Design review of an antibody Fv against a YciI family protein

The target is a YciI family protein from Phyllobacteriaceae.

Target sequence: MPKWADYVKESRERGSLAAEYFIVRSRPSAPPEKLKEVLPRHLDYQLKLQDAHKLVFAGPLSDESLEEMLGEGMMVYRATSEKEARALADADPMHAEGARSYTMRRWLINEGHIPNALRPLLDR

Starting Fv, numbered sequentially along each chain: VH: QVQLQQSGPELVKPGVSVKISCKASGYTPEIAMDYWVKQRPGQGLEWIGWIFVEFGVTKYNEKFKGKATLTADTSSSTASMQLSSLTSEDSAVYFCARGDYSEMEYWGQGTSVTVSS VL: DIVLTQSPASLAVSLGQRATISCRASESSSYDDPSDTNWYQQKPGQPPKLLIYRNSKLASGIPARFSGSGSRTDFTLTINPVEADDVATYYCQQTLQGTITFGSGTKLEIK

Modelled complex:
Amino acid sequence: MPKWADYVKESRERGSLAAEYFIVRSRPSAPPEKLKEVLPRHLDYQLKLQDAHKLVFAGPLSDESLEEMLGEGMMVYRATSEKEARALADADPMHAEGARSYTMRRWLINEGHIPNALRPLLDR
Amino acid sequence: QVQLQQSGPELVKPGVSVKISCKASGYTPEIAMDYWVKQRPGQGLEWIGWIFVEFGVTKYNEKFKGKATLTADTSSSTASMQLSSLTSEDSAVYFCARGDYSEMEYWGQGTSVTVSS
Amino acid sequence: DIVLTQSPASLAVSLGQRATISCRASESSSYDDPSDTNWYQQKPGQPPKLLIYRNSKLASGIPARFSGSGSRTDFTLTINPVEADDVATYYCQQTLQGTITFGSGTKLEIK
């Protein structure tokens, strides 16, 4: 089984973008009242992460039917390590206060039509 | 090289509050987390909570919600924990610790709190 | 919340022999969320000292006779060979989604 780091190295050697990010998928784990209570603190946190260039994207996901929003959201973090990425996700008030739970994985962006907003974050 | 200096021992009456400080020296301000741990005499370690210093976000062990309040002042490299409404069960040594996420690499010397009847 | 059960509660080992301390978690990371174990040493009157992080990595200045292993719910600290300076209490610790849990502790003595 190839290690993730070896796969990233191979991608760079081929000349791919090989831009490393972390995907966080977040789902409600408390009643809607709790989510509403936490939301202002969450939004303030997201702004701080944007200003620190740690939050690349954040927003809701539809369900698989593409027709409904069932409460799942996704964040994309720019972090230098898994430890940093975990700290960023755990410190989100939605997660820290028990309103939502999340899963995390690495995302290696090798190809794509890169919008201008991403170009500085993809610089090596 | 990193040193955490905690405030001195506290001997207090039931029902009052105390504030324990933890000052970091010899370290850059990029320390991510400040952790607080309780240890009663002859007992194990019990996590109280943490503060993500850069963003000012806290998480508490449910057992300590309403008991402990964590704050941090990045300009002075000082984190603090306030313990409220003290009882004899709050008599313990309290440690601060710092480091990267999930590991507590640097520890303060501990602050003894004694709640006398 | 995770419950960490350490065994044994106390352990007596001859100098030069191997000591093995077990830490069992009540639940594992069930998804892509890695759950790693840290180990701490604490001597009387002192704060804890980090020995092992991320299951098996030695902390700065810790001798290689300390090692850690394990995965999922079963984790182990090994001290080989045991030296007189190793008399202490040992704690495992995990973090799951920001919640930190310590094991109950294992007291190591020389027999």

All structures and binding changes here are computed, and none has been confirmed by measurement.

The first mutant is heavy-chain p.Asp100Asn + light-chain p.Asp32Ser. Asp100 forms a salt bridge with target Lys83, while Asp32 grazes target Arg86, Met104 and Arg105. Introducing the pair lowers predicted affinity, and the starting design remains the baseline. The mutant cannot be placed reliably, possibly because it removes negative charge beside basic target residues.

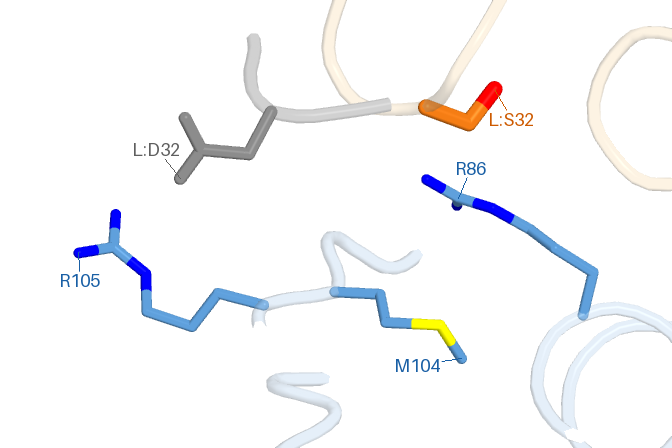
Light-chain p.Asp32Ser, overlaid on the baseline pose, with the old side chain gray, the new one orange, and target Arg86, Met104 and Arg105 blue. The close-ups each come from a single predicted structure, whose polar contacts are dashed; some don't hold up in repeat predictions, and the text doesn't count them.

Heavy-chain p.Asp100Phe + light-chain p.Tyr31Phe changes the same partner of target Lys83 and a tyrosine resting against target Thr103. The pair seems to hurt predicted binding and is dropped. Its pose is uncertain, but phenylalanine, like asparagine, cannot supply a salt bridge.

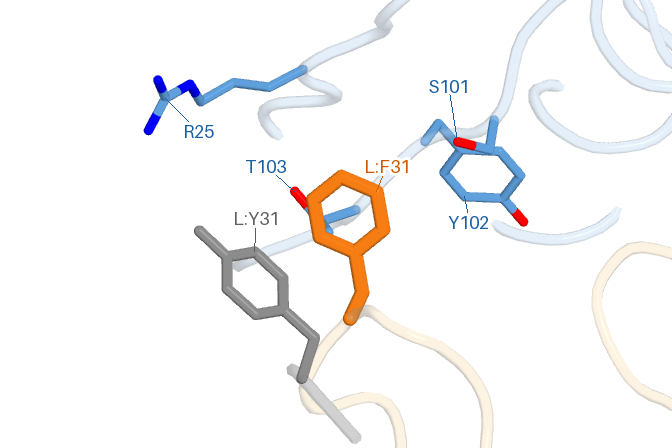
Light-chain p.Tyr31Phe, overlaid on the baseline pose, near target Arg25, Ser101, Tyr102 and Thr103.

In heavy-chain p.Phe55Ser + light-chain p.Gln97Val, the original phenylalanine lies against target Tyr45, Lys48 and Leu49, and the glutamine hydrogen-bonds to the backbone of target Tyr102. The predicted consequence is a loss, so the baseline stands. No dependable pose emerges. Serine offers little nonpolar surface, and valine's side chain cannot hydrogen-bond; either could be responsible.

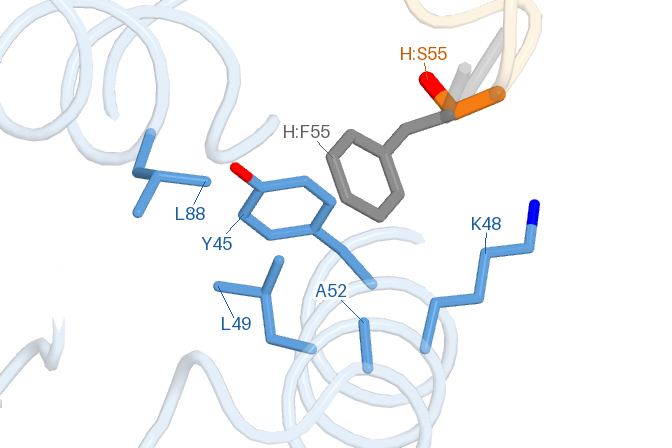
Heavy-chain p.Phe55Ser, overlaid on the baseline pose, near target Tyr45, Lys48, Leu49, Ala52 and Leu88.

Next is heavy-chain p.Val57Pro + p.Lys59Val with light-chain p.Arg54Leu. Val57 touches target Tyr45 and Ala91, Lys59 hydrogen-bonds to the backbone of target Ala96, and Arg54 leans on target Lys83. Introducing these lowers predicted affinity, and none is kept. The pose is unresolved, though proline may distort CDR-H2 and valine cannot replace the lysine's hydrogen bond.

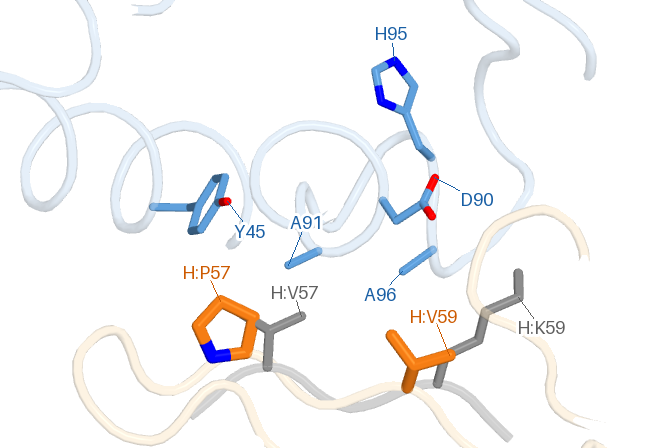
Heavy-chain p.Val57Pro + p.Lys59Val near target Tyr45, Asp90, Ala91, His95 and Ala96.

Heavy-chain p.Tyr101Glu + light-chain p.Arg54Asn alters that arginine and a CDR-H3 tyrosine that lies along target Lys83, Arg86, Ala87 and Asp90, hydrogen-bonding to the last. The pair appears to hurt modelled binding and is set aside. No reliable complex results. Glutamate lacks the ring and could be repelled by target Asp90.

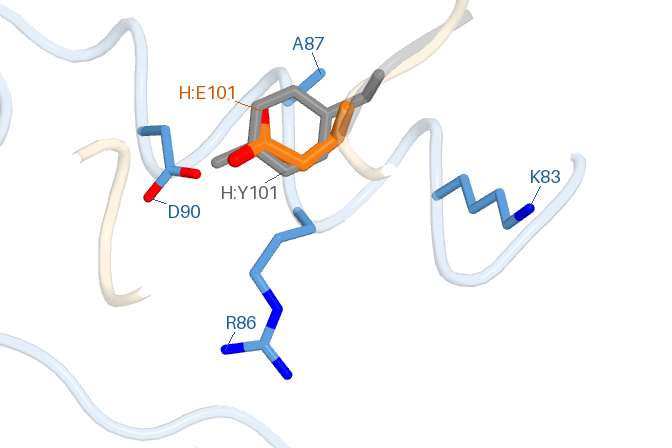
Heavy-chain p.Tyr101Glu near target Lys83, Arg86, Ala87 and Asp90.

Heavy-chain p.Asp100Glu is combined with light-chain p.Tyr31Gln + p.Pro34Tyr. Asp100 pairs with target Lys83, Tyr31 touches target Thr103, and Pro34, in CDR-L1, has no lasting contact. The predicted consequence is a gain, and this mutant becomes the baseline. Glu100 keeps the salt bridge and Tyr34 settles against target Arg86, while Gln31 makes no persistent contact and light-chain Arg54 leaves target Lys83. An aromatic ring suits arginine's flat, charged group and may explain the gain, although no substitution is tested alone.

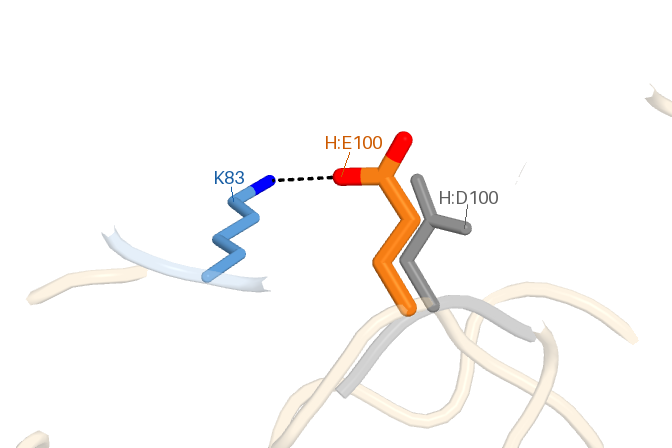
Heavy-chain p.Asp100Glu beside target Lys83.

Heavy-chain p.Phe55Ile + light-chain p.Tyr34Gln replaces the rings facing target Tyr45, Lys48 and Leu49 on one side and target Arg86 on the other. Introducing them sharply lowers predicted affinity, so both rings stay. The mutant has no trustworthy pose. Isoleucine is still hydrophobic, so flat shape may matter at one or both sites.

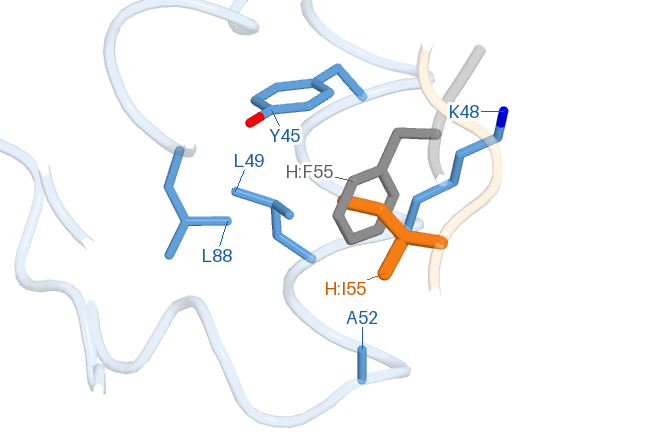
Heavy-chain p.Phe55Ile near target Tyr45, Lys48, Leu49, Ala52 and Leu88.

Light-chain p.Tyr34Trp + p.Gln97Asp changes the residues contacting target Arg86 and the Tyr102 backbone. The pair seems to hurt predicted binding badly and is discarded. Placement is uncertain. Tryptophan may be too bulky, or the shorter aspartate may fail to reproduce glutamine's hydrogen bond.

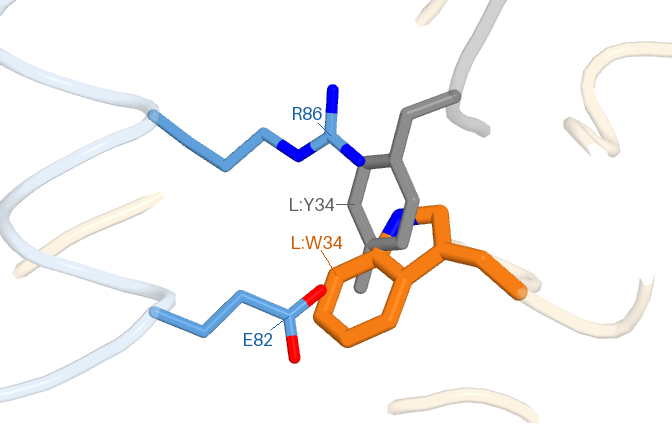
Light-chain p.Tyr34Trp, overlaid on the baseline pose, near target Glu82 and Arg86.

Heavy-chain p.Phe55Val + p.Lys59Arg + p.Tyr101Thr involves the phenylalanine by target Tyr45, the lysine against target Ala96 and the tyrosine bonded to target Asp90. The computed consequence is a large loss, and the baseline is unchanged. No convincing pose is found, plausibly because small branched residues cannot cover the helical surfaces that the rings did.

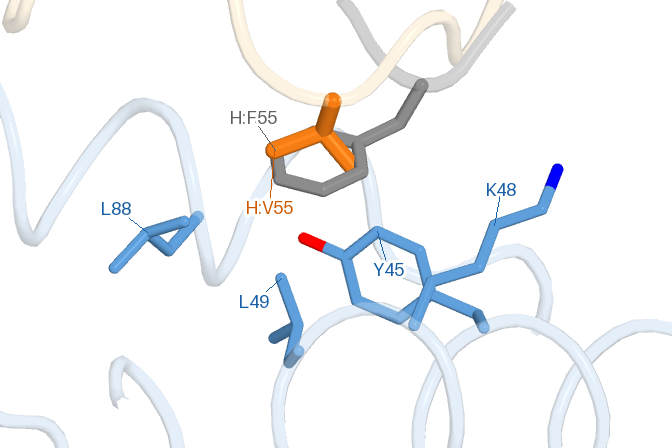
Heavy-chain p.Phe55Val near target Tyr45, Lys48, Leu49 and Leu88.

In heavy-chain p.Phe52Asp + p.Glu103Leu, the phenylalanine covers target Ala87, Leu88 and Ala91, and the glutamate forms a salt bridge with target Lys83. Introducing the pair greatly lowers predicted affinity, and it is dropped. The pose is undefined, but the chemistry looks mismatched at both sites, with charge facing a nonpolar patch and a hydrocarbon facing lysine.

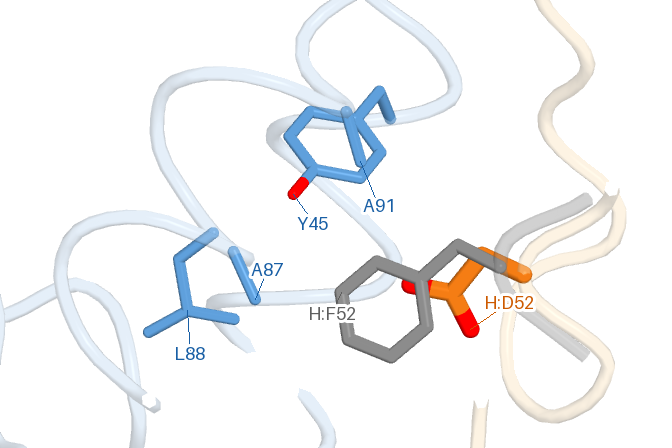
Heavy-chain p.Phe52Asp near target Tyr45, Ala87, Leu88 and Ala91.

Heavy-chain p.Tyr101Glu recurs with light-chain p.Tyr34Arg + p.Arg54Lys. Tyr101 bonds to target Asp90, Tyr34 rests on target Arg86, and Arg54 by now forms a salt bridge with target Glu82. The combination appears very harmful to modelled binding and is not kept. It cannot be positioned with confidence. Like charges could meet at both target Asp90 and Arg86.

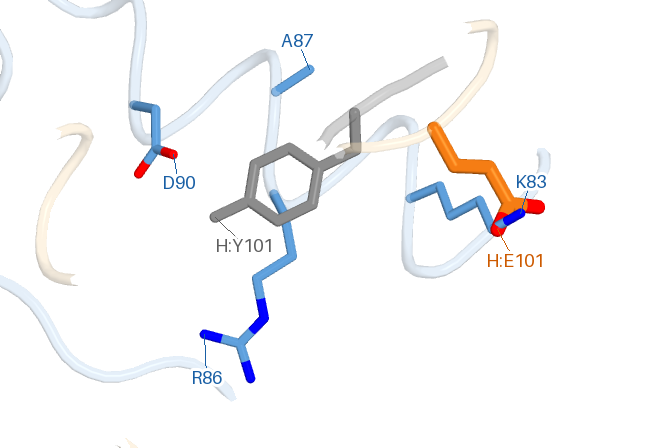
Heavy-chain p.Tyr101Glu, overlaid on the baseline pose, near target Lys83, Arg86, Ala87 and Asp90.

Heavy-chain p.Phe52Leu + p.Glu54Lys changes the ring over target Ala87, Leu88 and Ala91 and a CDR-H2 neighbour with no stable contact. The predicted consequence is a gain, and both enter the baseline. Leu52 touches only target Ala91, and the new lysine brushes target Ala52. In CDR-H1, heavy-chain Glu30 gains a salt bridge to target Lys54, and Ile31 reaches target Glu84 and Leu88. Heavy-chain Phe55 loses target Tyr45, and Glu100 loses its salt bridge. Leucine, unlike aspartate, stays nonpolar, and its smaller size may let CDR-H1 approach, though the charge reversal could also contribute.

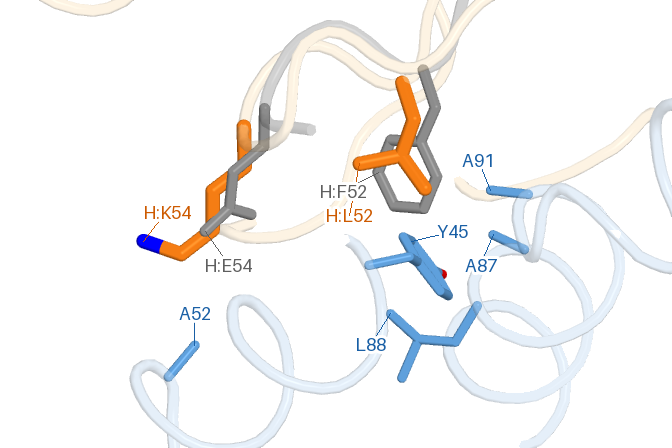
Heavy-chain p.Phe52Leu + p.Glu54Lys near target Tyr45, Ala52, Ala87, Leu88 and Ala91.

Heavy-chain p.Ala32Val + p.Thr58Ala affects CDR-H1 and CDR-H2 residues with no sustained target contact. Introducing them raises predicted affinity, and both are carried forward. Neither new residue engages the target, but heavy-chain Leu52 gains target Ala87, and Phe55 regains target Tyr45 while losing a backbone hydrogen bond to target Lys48. The effect is probably indirect, through loop shape.

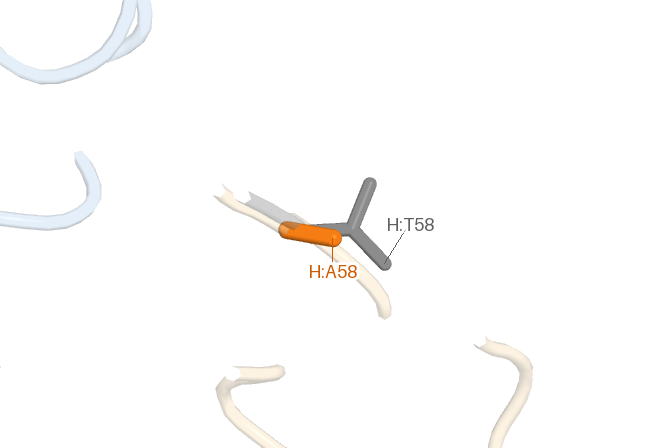
Heavy-chain p.Thr58Ala, with no target residue close enough to draw.

Heavy-chain p.Tyr101Phe + light-chain p.Asp32Gly alters the tyrosine bonded to target Asp90 and an aspartate that now has no regular contact. The pair seems to hurt predicted binding severely, and the baseline holds. No secure pose is obtained. Phenylalanine keeps the ring, which points to the missing hydroxyl, but glycine may also loosen CDR-L1.

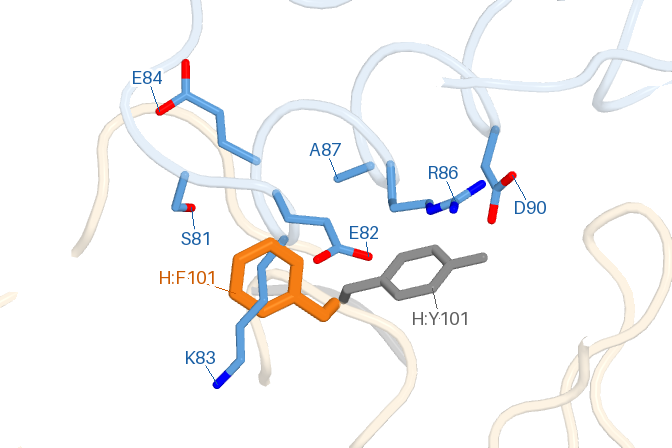
Heavy-chain p.Tyr101Phe, overlaid on the baseline pose, near target Lys83, Arg86, Ala87 and Asp90.

Light-chain p.Ser35Thr + p.Asn55Ala changes CDR-L1 and CDR-L2 residues that do not consistently touch the target. The computed consequence is a gain, and both are adopted. The new residues also stay clear, and heavy-chain Glu103 stops nestling against target Lys83 while keeping its salt bridge. The contacts do not explain the improvement.

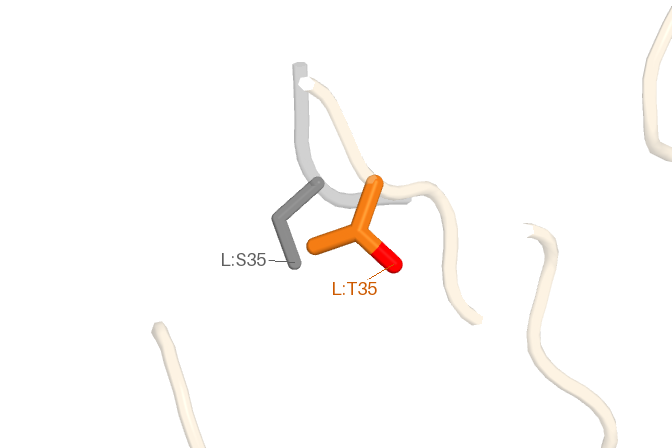
Light-chain p.Ser35Thr, with no target residue close enough to draw.

This mutant is the best overall, predicted to bind far better than the starting design, with moderate confidence in its interface. It carries heavy-chain p.Ala32Val + p.Phe52Leu + p.Glu54Lys + p.Thr58Ala + p.Asp100Glu and light-chain p.Tyr31Gln + p.Pro34Tyr + p.Ser35Thr + p.Asn55Ala.

Final Fv: VH: QVQLQQSGPELVKPGVSVKISCKASGYTPEIVMDYWVKQRPGQGLEWIGWILVKFGVAKYNEKFKGKATLTADTSSSTASMQLSSLTSEDSAVYFCARGEYSEMEYWGQGTSVTVSS VL: DIVLTQSPASLAVSLGQRATISCRASESSSQDDYTDTNWYQQKPGQPPKLLIYRASKLASGIPARFSGSGSRTDFTLTINPVEADDVATYYCQQTLQGTITFGSGTKLEIK

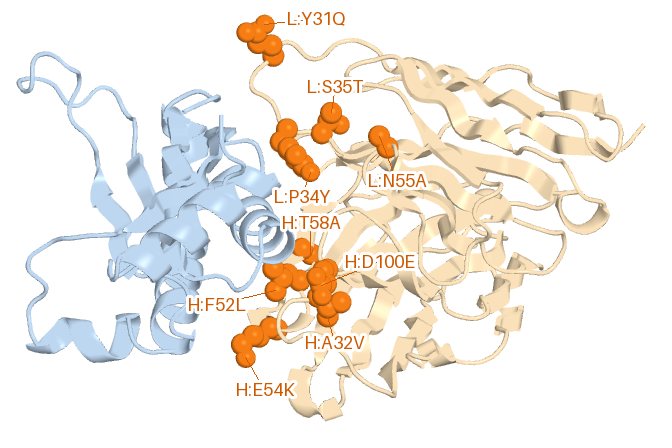
The final complex, with the target pale blue, the binder pale orange and side chains that differ from the start as orange spheres.

Because substitutions always came in groups, the preferences at individual positions are inferences. The predictions favor nonpolar cover for target Ala87, Leu88 and Ala91, supplied by heavy-chain Ile31, Met33, Trp50, Leu52 and Val57. They favor heavy-chain Phe55 against target Tyr45, Lys48 and Leu49, heavy-chain Tyr101 with its hydroxyl bonded to target Asp90, and light-chain Tyr34 against target Arg86.

Around that core, they favor acids at heavy-chain 100 and 103 by target Lys83 and at heavy-chain 30 by target Lys54, light-chain Arg54 opposite target Glu82, and heavy-chain Lys59 at the backbone of target Ala96. They disfavor replacing the rings at heavy-chain 55 and 101 or light-chain 34, removing the acids near target Lys83, and putting charge at heavy-chain 52. Modest changes beside the contacting residues remain worth trying.